Researcher: The target is a scabin-related ADP-ribosyltransferase from Morganellaceae, possibly just one domain, and the binder is a 64-residue minibinder.

Target sequence: MAGGKGNKGEITYRGDTRGPDEIFNEGFKPRGTSTDLYKHTLDNQNPPSNFVSTSSSQGVAAEFGSEFYTSNGYVYAIKDRKGIGIDVNAALGRSSPHASEVEIAFPGGIKSDNILGVSPINEKGDFVGHTILNPKYYGN

Starting binder: MLRVKMKFADDGTPLDDPELYRKAIASLFKLVDQIPKPGTYRAEVEDEDGELVEVILIVEEYKQ

A model of the two together, with the target as the first chain:
């Protein structure tokens, strides 16, 4: 994974349909134990991946959080406090199959105290309502 | 829990421009370690033409 490490303190975004009542408490857990980053980028379920995906782009996160513009959802902001996120395009170079996703992959998932907050989105991927700050980020 | 309302500073209307909202969210989370308390905060975001737009972040307690 040399050359693919993200920067400590970097902020990335994850779209998800699960709401903050669950995610602020549980964080984002990986689907499995596979550490094959290339296979993760092709199909994160086969084998089930140890990486949880985020993007440096809020627009990409909104696309995923709205299930490609078919439902309401959420965009979470993630602070990589320890610099464990992997810049997938840097790690895979020319082999990166979805470079436009600007993915930062988190081995082992994302703990709730690294989640800054959440912004609800509609089916168009537009931010709606209010942004909510995660009390677990502040140690509550 | 804390919620954040975002408004245009010049007329107080909700920040309903999606592109500017995304930039305001980015500004908010760069400052979140400094905004743990209710209050009114100001930020400047750059629109698509490079012009600075002043926005207001209203941080308030939110009870379910």
């Amino acid at each position: 994974m040399a050359g693919g490490k993200g920067n400590k303190g970097e902020i990335t975004y994850r779209g998800d349909t699960r709401g903050p009542d669950e995610i602020f408490n549980e964080g984002f857990k990986p689907r499995g134990t596979s550490t094959d980053l290339y296979k993760h980028t092709l199909d994160n379920q086969n084998p089930p991946s140890n990486f949880v995906s985020t993007s440096s782009s809020q627009g990409v996160a909104a696309e995923f959080g709205s299930e490609f513009y078919t439902s309401n959802g959420y965009v979470y902001a993630i602070k990589d406090r320890k610099g464990i996120g992997i810049d997938v395009n840097a790690a895979l170079g020319r082999s990166s199959p979805h470079a436009s996703e600007v993915e930062i992959a988190f081995p082992g998932g994302i703990k709730s105290d690294n989640i800054l907050g959440v912004s609800p989105i509609n089916e168009k991927g537009d931010f709606v309502g209010h942004t909510i700050l995660n009390p677990k980020y502040y140690g509550n | 829990m804390l919620r954040v309302k975002m408004k245009f500073a010049d007329d107080g209307t909700p920040l309903d421009d999606p592109e500017l909202y995304r930039k305001a969210i980015a500004s908010l989370f760069k400052l979140v370690d400094q905004i743990p308390k209710p209050g009114t905060y100001r930020a400047e975001v750059e629109d698509e033409d490079g012009e600075l737009v002043e926005v207001i972040l209203i941080v308030e307690e939110y009870k379910q």

Where does it sit?

Modeller: Its first strand pairs with the target strand carrying T131 and L133, while its first helix runs from the target's F127 loop past L116 to K79 and Y137. All structures and outcomes here are computed predictions, unchecked by experiment.

Researcher: The first trial mutates the binder with V4F and D33F. Does predicted binding improve?

Modeller: No, it regresses badly. V4 lies in the paired strand against the target's L133, and helix residue D33 bonds to the target's K79 and Y137. The variant cannot be placed reliably; bulky rings may crowd either site.

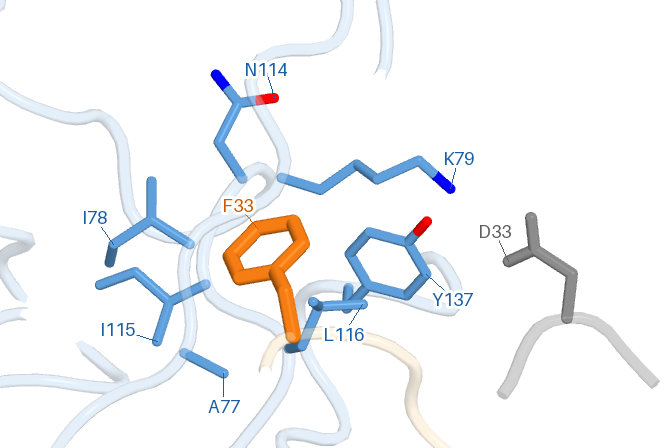
D33F laid onto the earlier pose near K79, L116 and Y137, with the old side chain gray, the new orange and target residues blue. Dashes in these pictures mark polar contacts in a single prediction; the description keeps to bonds found in a majority of the models.

Researcher: Would K5R with D33A be expected to beat the starting design?

Modeller: Probably not; they'd be even. Strand residue 5 still rests against the target's H130. Alanine gives up the K79 salt bridge and Y137 hydrogen bond, and the binder's Q64 loses its bond to the target's D21. Those links seem dispensable here.

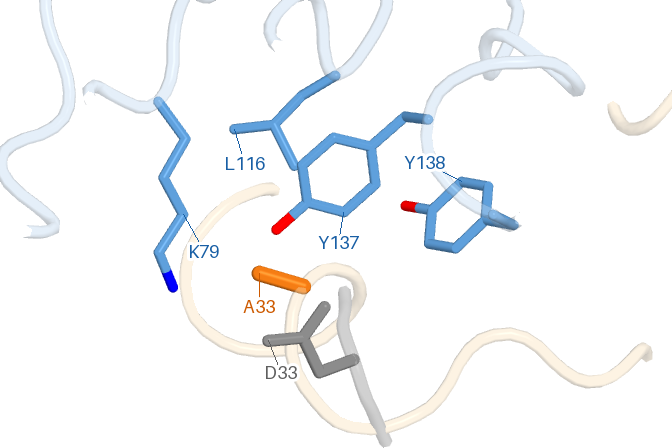
D33A beside target residues K79, L116, Y137 and Y138.

Researcher: Does R22N weaken predicted binding?

Modeller: Yes. From the helix, R22 lies along the target's Q58 and F127, with a backbone hydrogen bond to Q58. Asparagine may be too short to cover them, though its pose is uncertain.

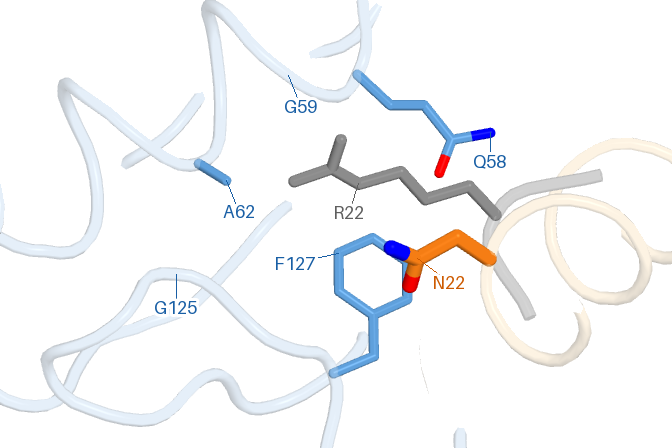
R22N near the target's Q58 and F127.

Researcher: With L2N, would the modelled binder lose grip?

Modeller: Yes, it would loosen. L2 pairs backbones with the target's L133 and leans against it. Asparagine is more polar and less suited to strands, but no dependable pose emerges to confirm a cause.

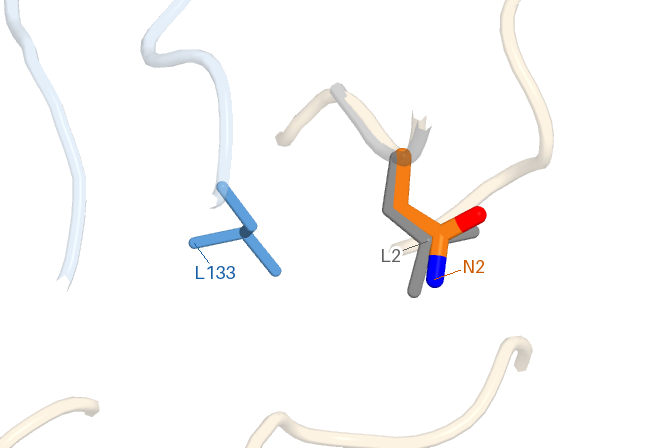
L2N beside the target's L133.

Researcher: If the binder carried Y21R, would predicted binding get stronger?

Modeller: Yes, and this becomes the current lead. The helix tyrosine touches the target's F127 and hydrogen-bonds to T131. Arginine instead bonds to the backbone of F127 and G129 and contacts F127 and V128. A flexible hydrogen-bond donor plausibly suits that loop.

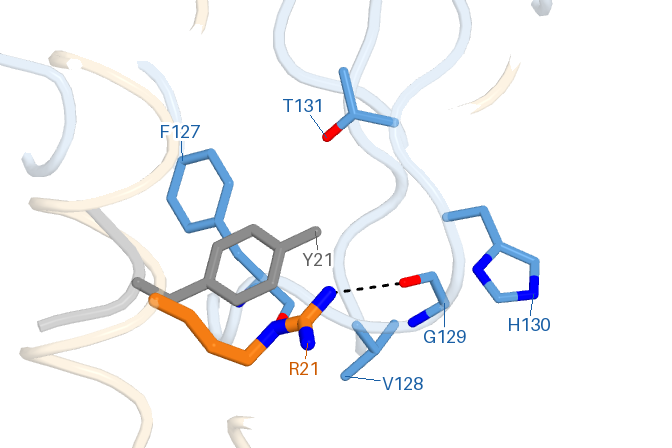
Y21R with target residues F127, V128, G129 and T131.

Researcher: Is R21G with I25H predicted to be better, worse or the same as the current lead?

Modeller: Worse. Glycine drops the loop hydrogen bonds and may destabilize the helix. A turn along, histidine keeps isoleucine's contact with the target's F127, adds Y13 and Q58, and bonds to S119, yet the pair still falls short.

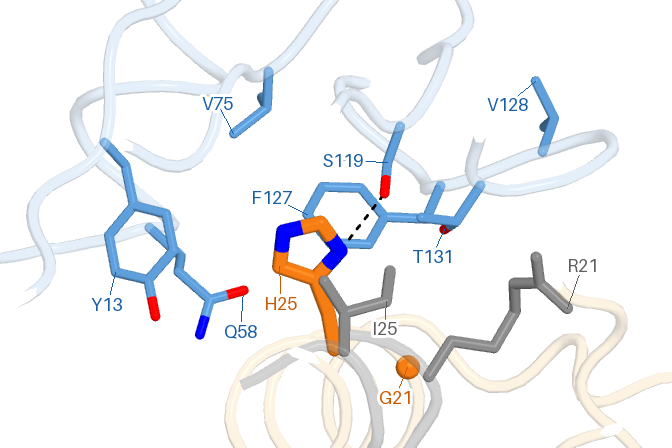
I25H and R21G near the target's Y13, Q58, S119 and F127.

Researcher: Do P18A and I25M improve predicted binding?

Modeller: No, they set it far back. Both are in the helix. Alanine still meets the target's D126, but methionine leaves F127 for T131. Uncovering F127 may be costly, although neither mutation is isolated.

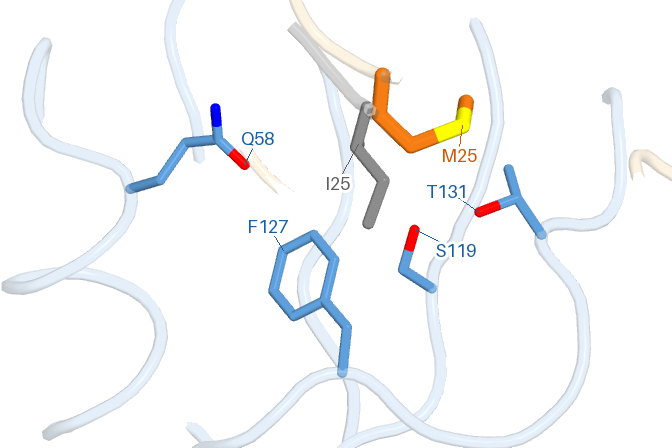
I25M with the target's F127 and T131.

Researcher: Would L2F be expected to beat the current lead?

Modeller: Probably not; it's a tie. Phenylalanine keeps leucine's backbone pairing and contact with the target's L133, and the larger ring finds no new partner.

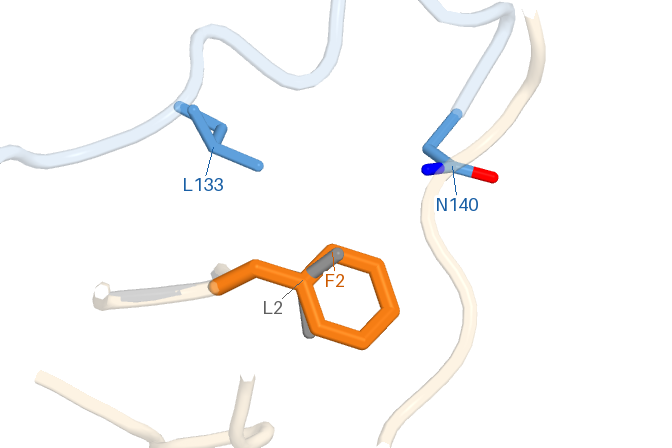
L2F beside the target's L133 and N140.

Researcher: Do V4I and R21P weaken binding in the prediction?

Modeller: Yes, greatly. Isoleucine preserves strand pairing and adds side-chain contact with the target's T131. Proline loses the loop hydrogen bonds, and along the helix I25 slips off the target's F127, L28 off T131 and F29 off G117. Proline distorting the helix is my suspicion, but V4I could contribute.

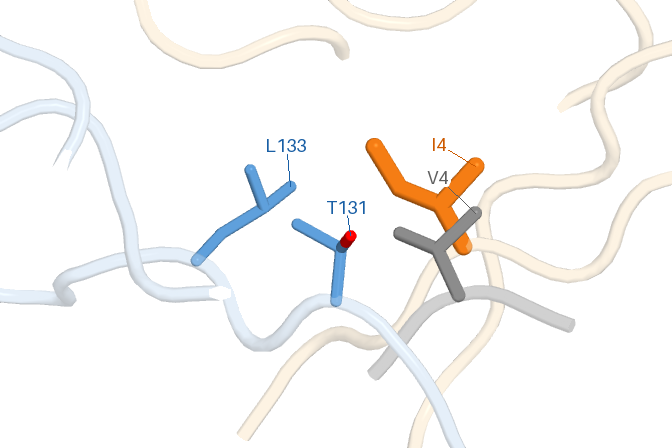
V4I against the target's T131 and L133.

Researcher: Would R21Q loosen the predicted grip?

Modeller: No, it stays about the same, and R21 is retained. Glutamine touches the target's F127 without arginine's loop bonds, while the binder's R22 gains a bond to the target's G125 backbone. So arginine's particular bonds appear replaceable.

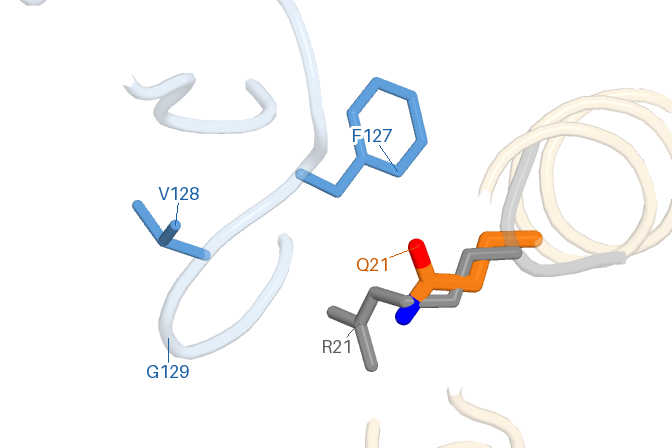
R21Q near target residues F127, V128 and G129.

Researcher: With D33S and Q34E, would modelled binding get stronger?

Modeller: Yes, and both join the current lead. Serine trades aspartate's salt bridge for a hydrogen bond to the target's K79, touches L116 and bonds through backbone to Y137. Its helix neighbour, previously without a steady contact, now forms the K79 salt bridge as glutamate. Giving that lysine both partners may explain the gain.

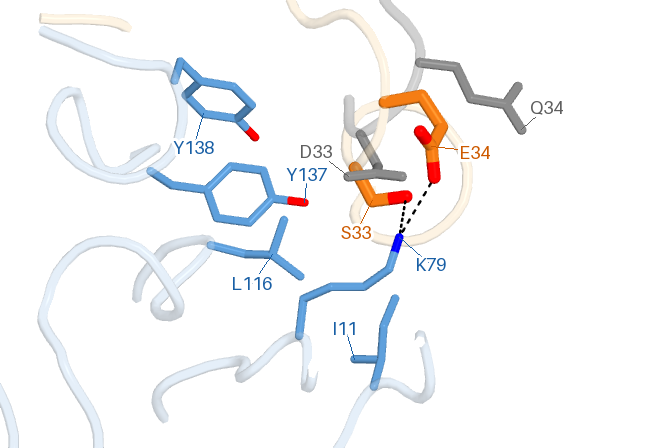
D33S and Q34E near the target's K79, L116 and Y137.

Researcher: Is F29I predicted to be better, worse or the same?

Modeller: Much worse. From the helix, F29 covers the target's A77, L116, G117 and T131. The variant has no trustworthy placement, but a shorter, branched side chain probably cannot fill that largely nonpolar patch.

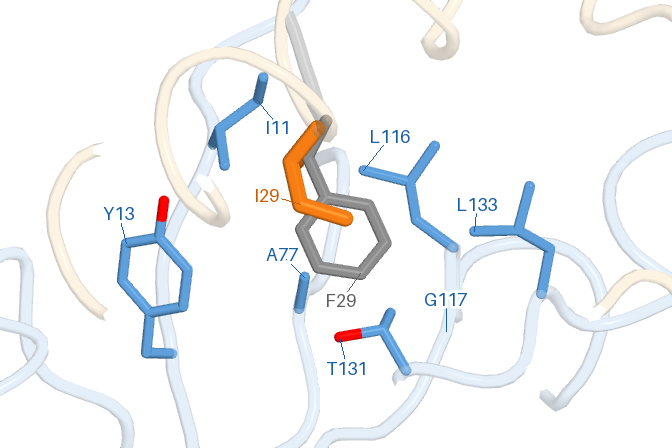
F29I near target residues A77, L116, G117 and T131.

Researcher: Do F29W, S33D and L57F together improve predicted binding?

Modeller: Yes, and all carry forward. Tryptophan covers the same patch and extends to the target's Y13 and L133. D33 recovers its K79 salt bridge and hydrogen-bonds to Y137, while E34 loses its bridge. Residue 57, in the third strand, has no steady target contact either way. The broader ring is a plausible cause, but it is not tested alone.

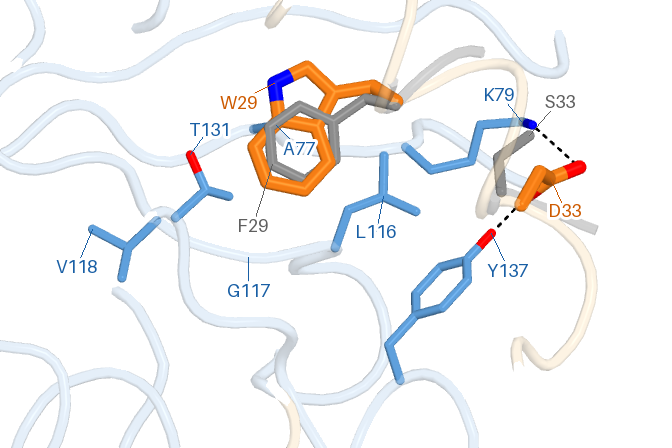
F29W and S33D with the target's A77, K79, L116 and Y137.

Researcher: Would R21E, I25V and L28F, all in the helix, be expected to beat the current lead?

Modeller: Probably not; they'd fall short. Glutamate touches the target's F127 but cannot donate hydrogen bonds to the loop backbone. Valine keeps the F127 contact, residue 28 shifts from the target's T131 to L133, and the binder's R22 loses its Q58 bond. Any of these could matter.

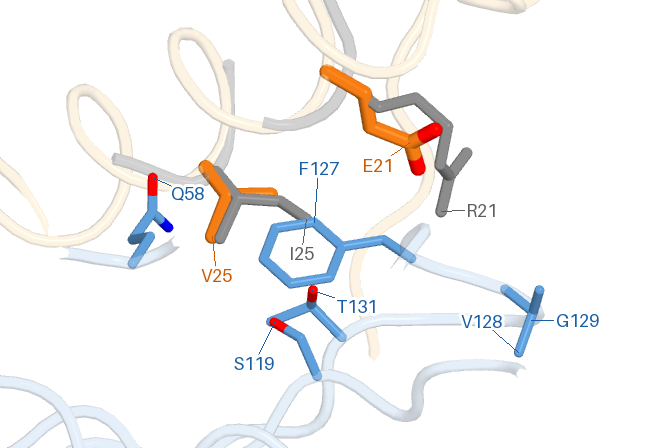
I25V and R21E near the target's Q58, F127 and G129.

Researcher: Does P36D weaken predicted binding?

Modeller: No, it strengthens it, and joins the current lead. In the loop after the helix, proline rests on the target's Y138, which aspartate only grazes. However, the binder's V32 moves from L133 to L116 and Y137, and M1 reaches the target's F24. Removing the rigid proline may let the binder settle better.

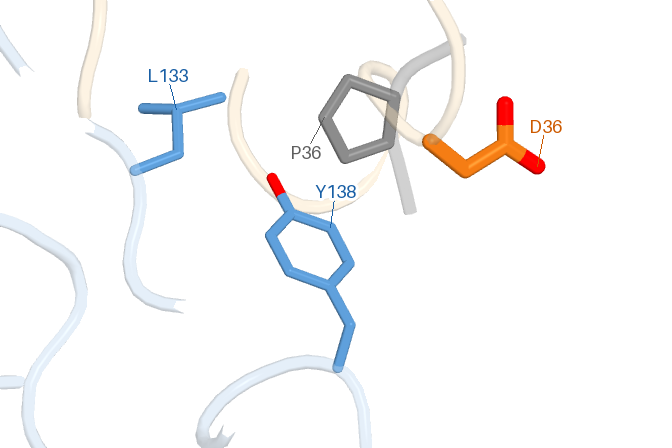
P36D near the target's L133 and Y138.

Researcher: With L2N and R3M, would the modelled binder lose grip?

Modeller: No, it holds about level, and neither is kept. Both strand positions retain their target partners, L133 and H130 respectively, though the binder's Y62 leaves the target's I132. Why L2N is tolerated here but hurts alone earlier, the contacts don't explain.

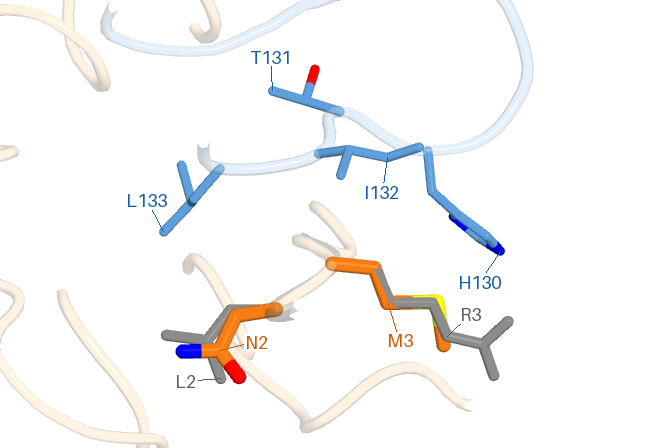
L2N and R3M beside the target's H130 and L133.

Researcher: Which design comes out best overall?

Modeller: The one carrying Y21R, F29W, Q34E, P36D and L57F. It is predicted to bind far better than the start, with a confidently modelled interface.

Final binder: MLRVKMKFADDGTPLDDPELRRKAIASLWKLVDEIDKPGTYRAEVEDEDGELVEVIFIVEEYKQ

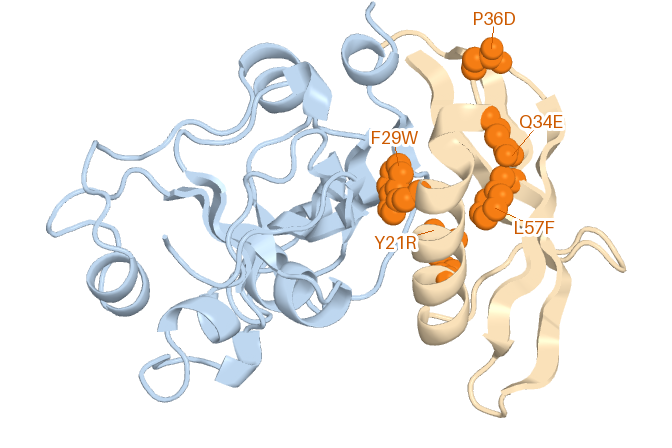
The final complex, with the target pale blue, the binder pale orange and side chains that differ from the start as orange spheres.

Researcher: What does this target want from a binder?

Modeller: The predictions favor a strand whose residues 2 and 4 pair with the target's L133 and T131, beside a helix with a large aromatic at 29 covering A77, L116 and G117. At the target's F127 loop, they favor arginine or glutamine at binder position 21, arginine at 22 and isoleucine at 25. They lean toward an acid at 33 or 34 facing the target's K79, although alanine at 33 is tolerated, and prefer aspartate to proline at 36.

They argue against isoleucine at 29 and asparagine at 22. On evidence from combined mutations only, they also discourage glycine, proline or glutamate at 21, and phenylalanines at 4 and 33.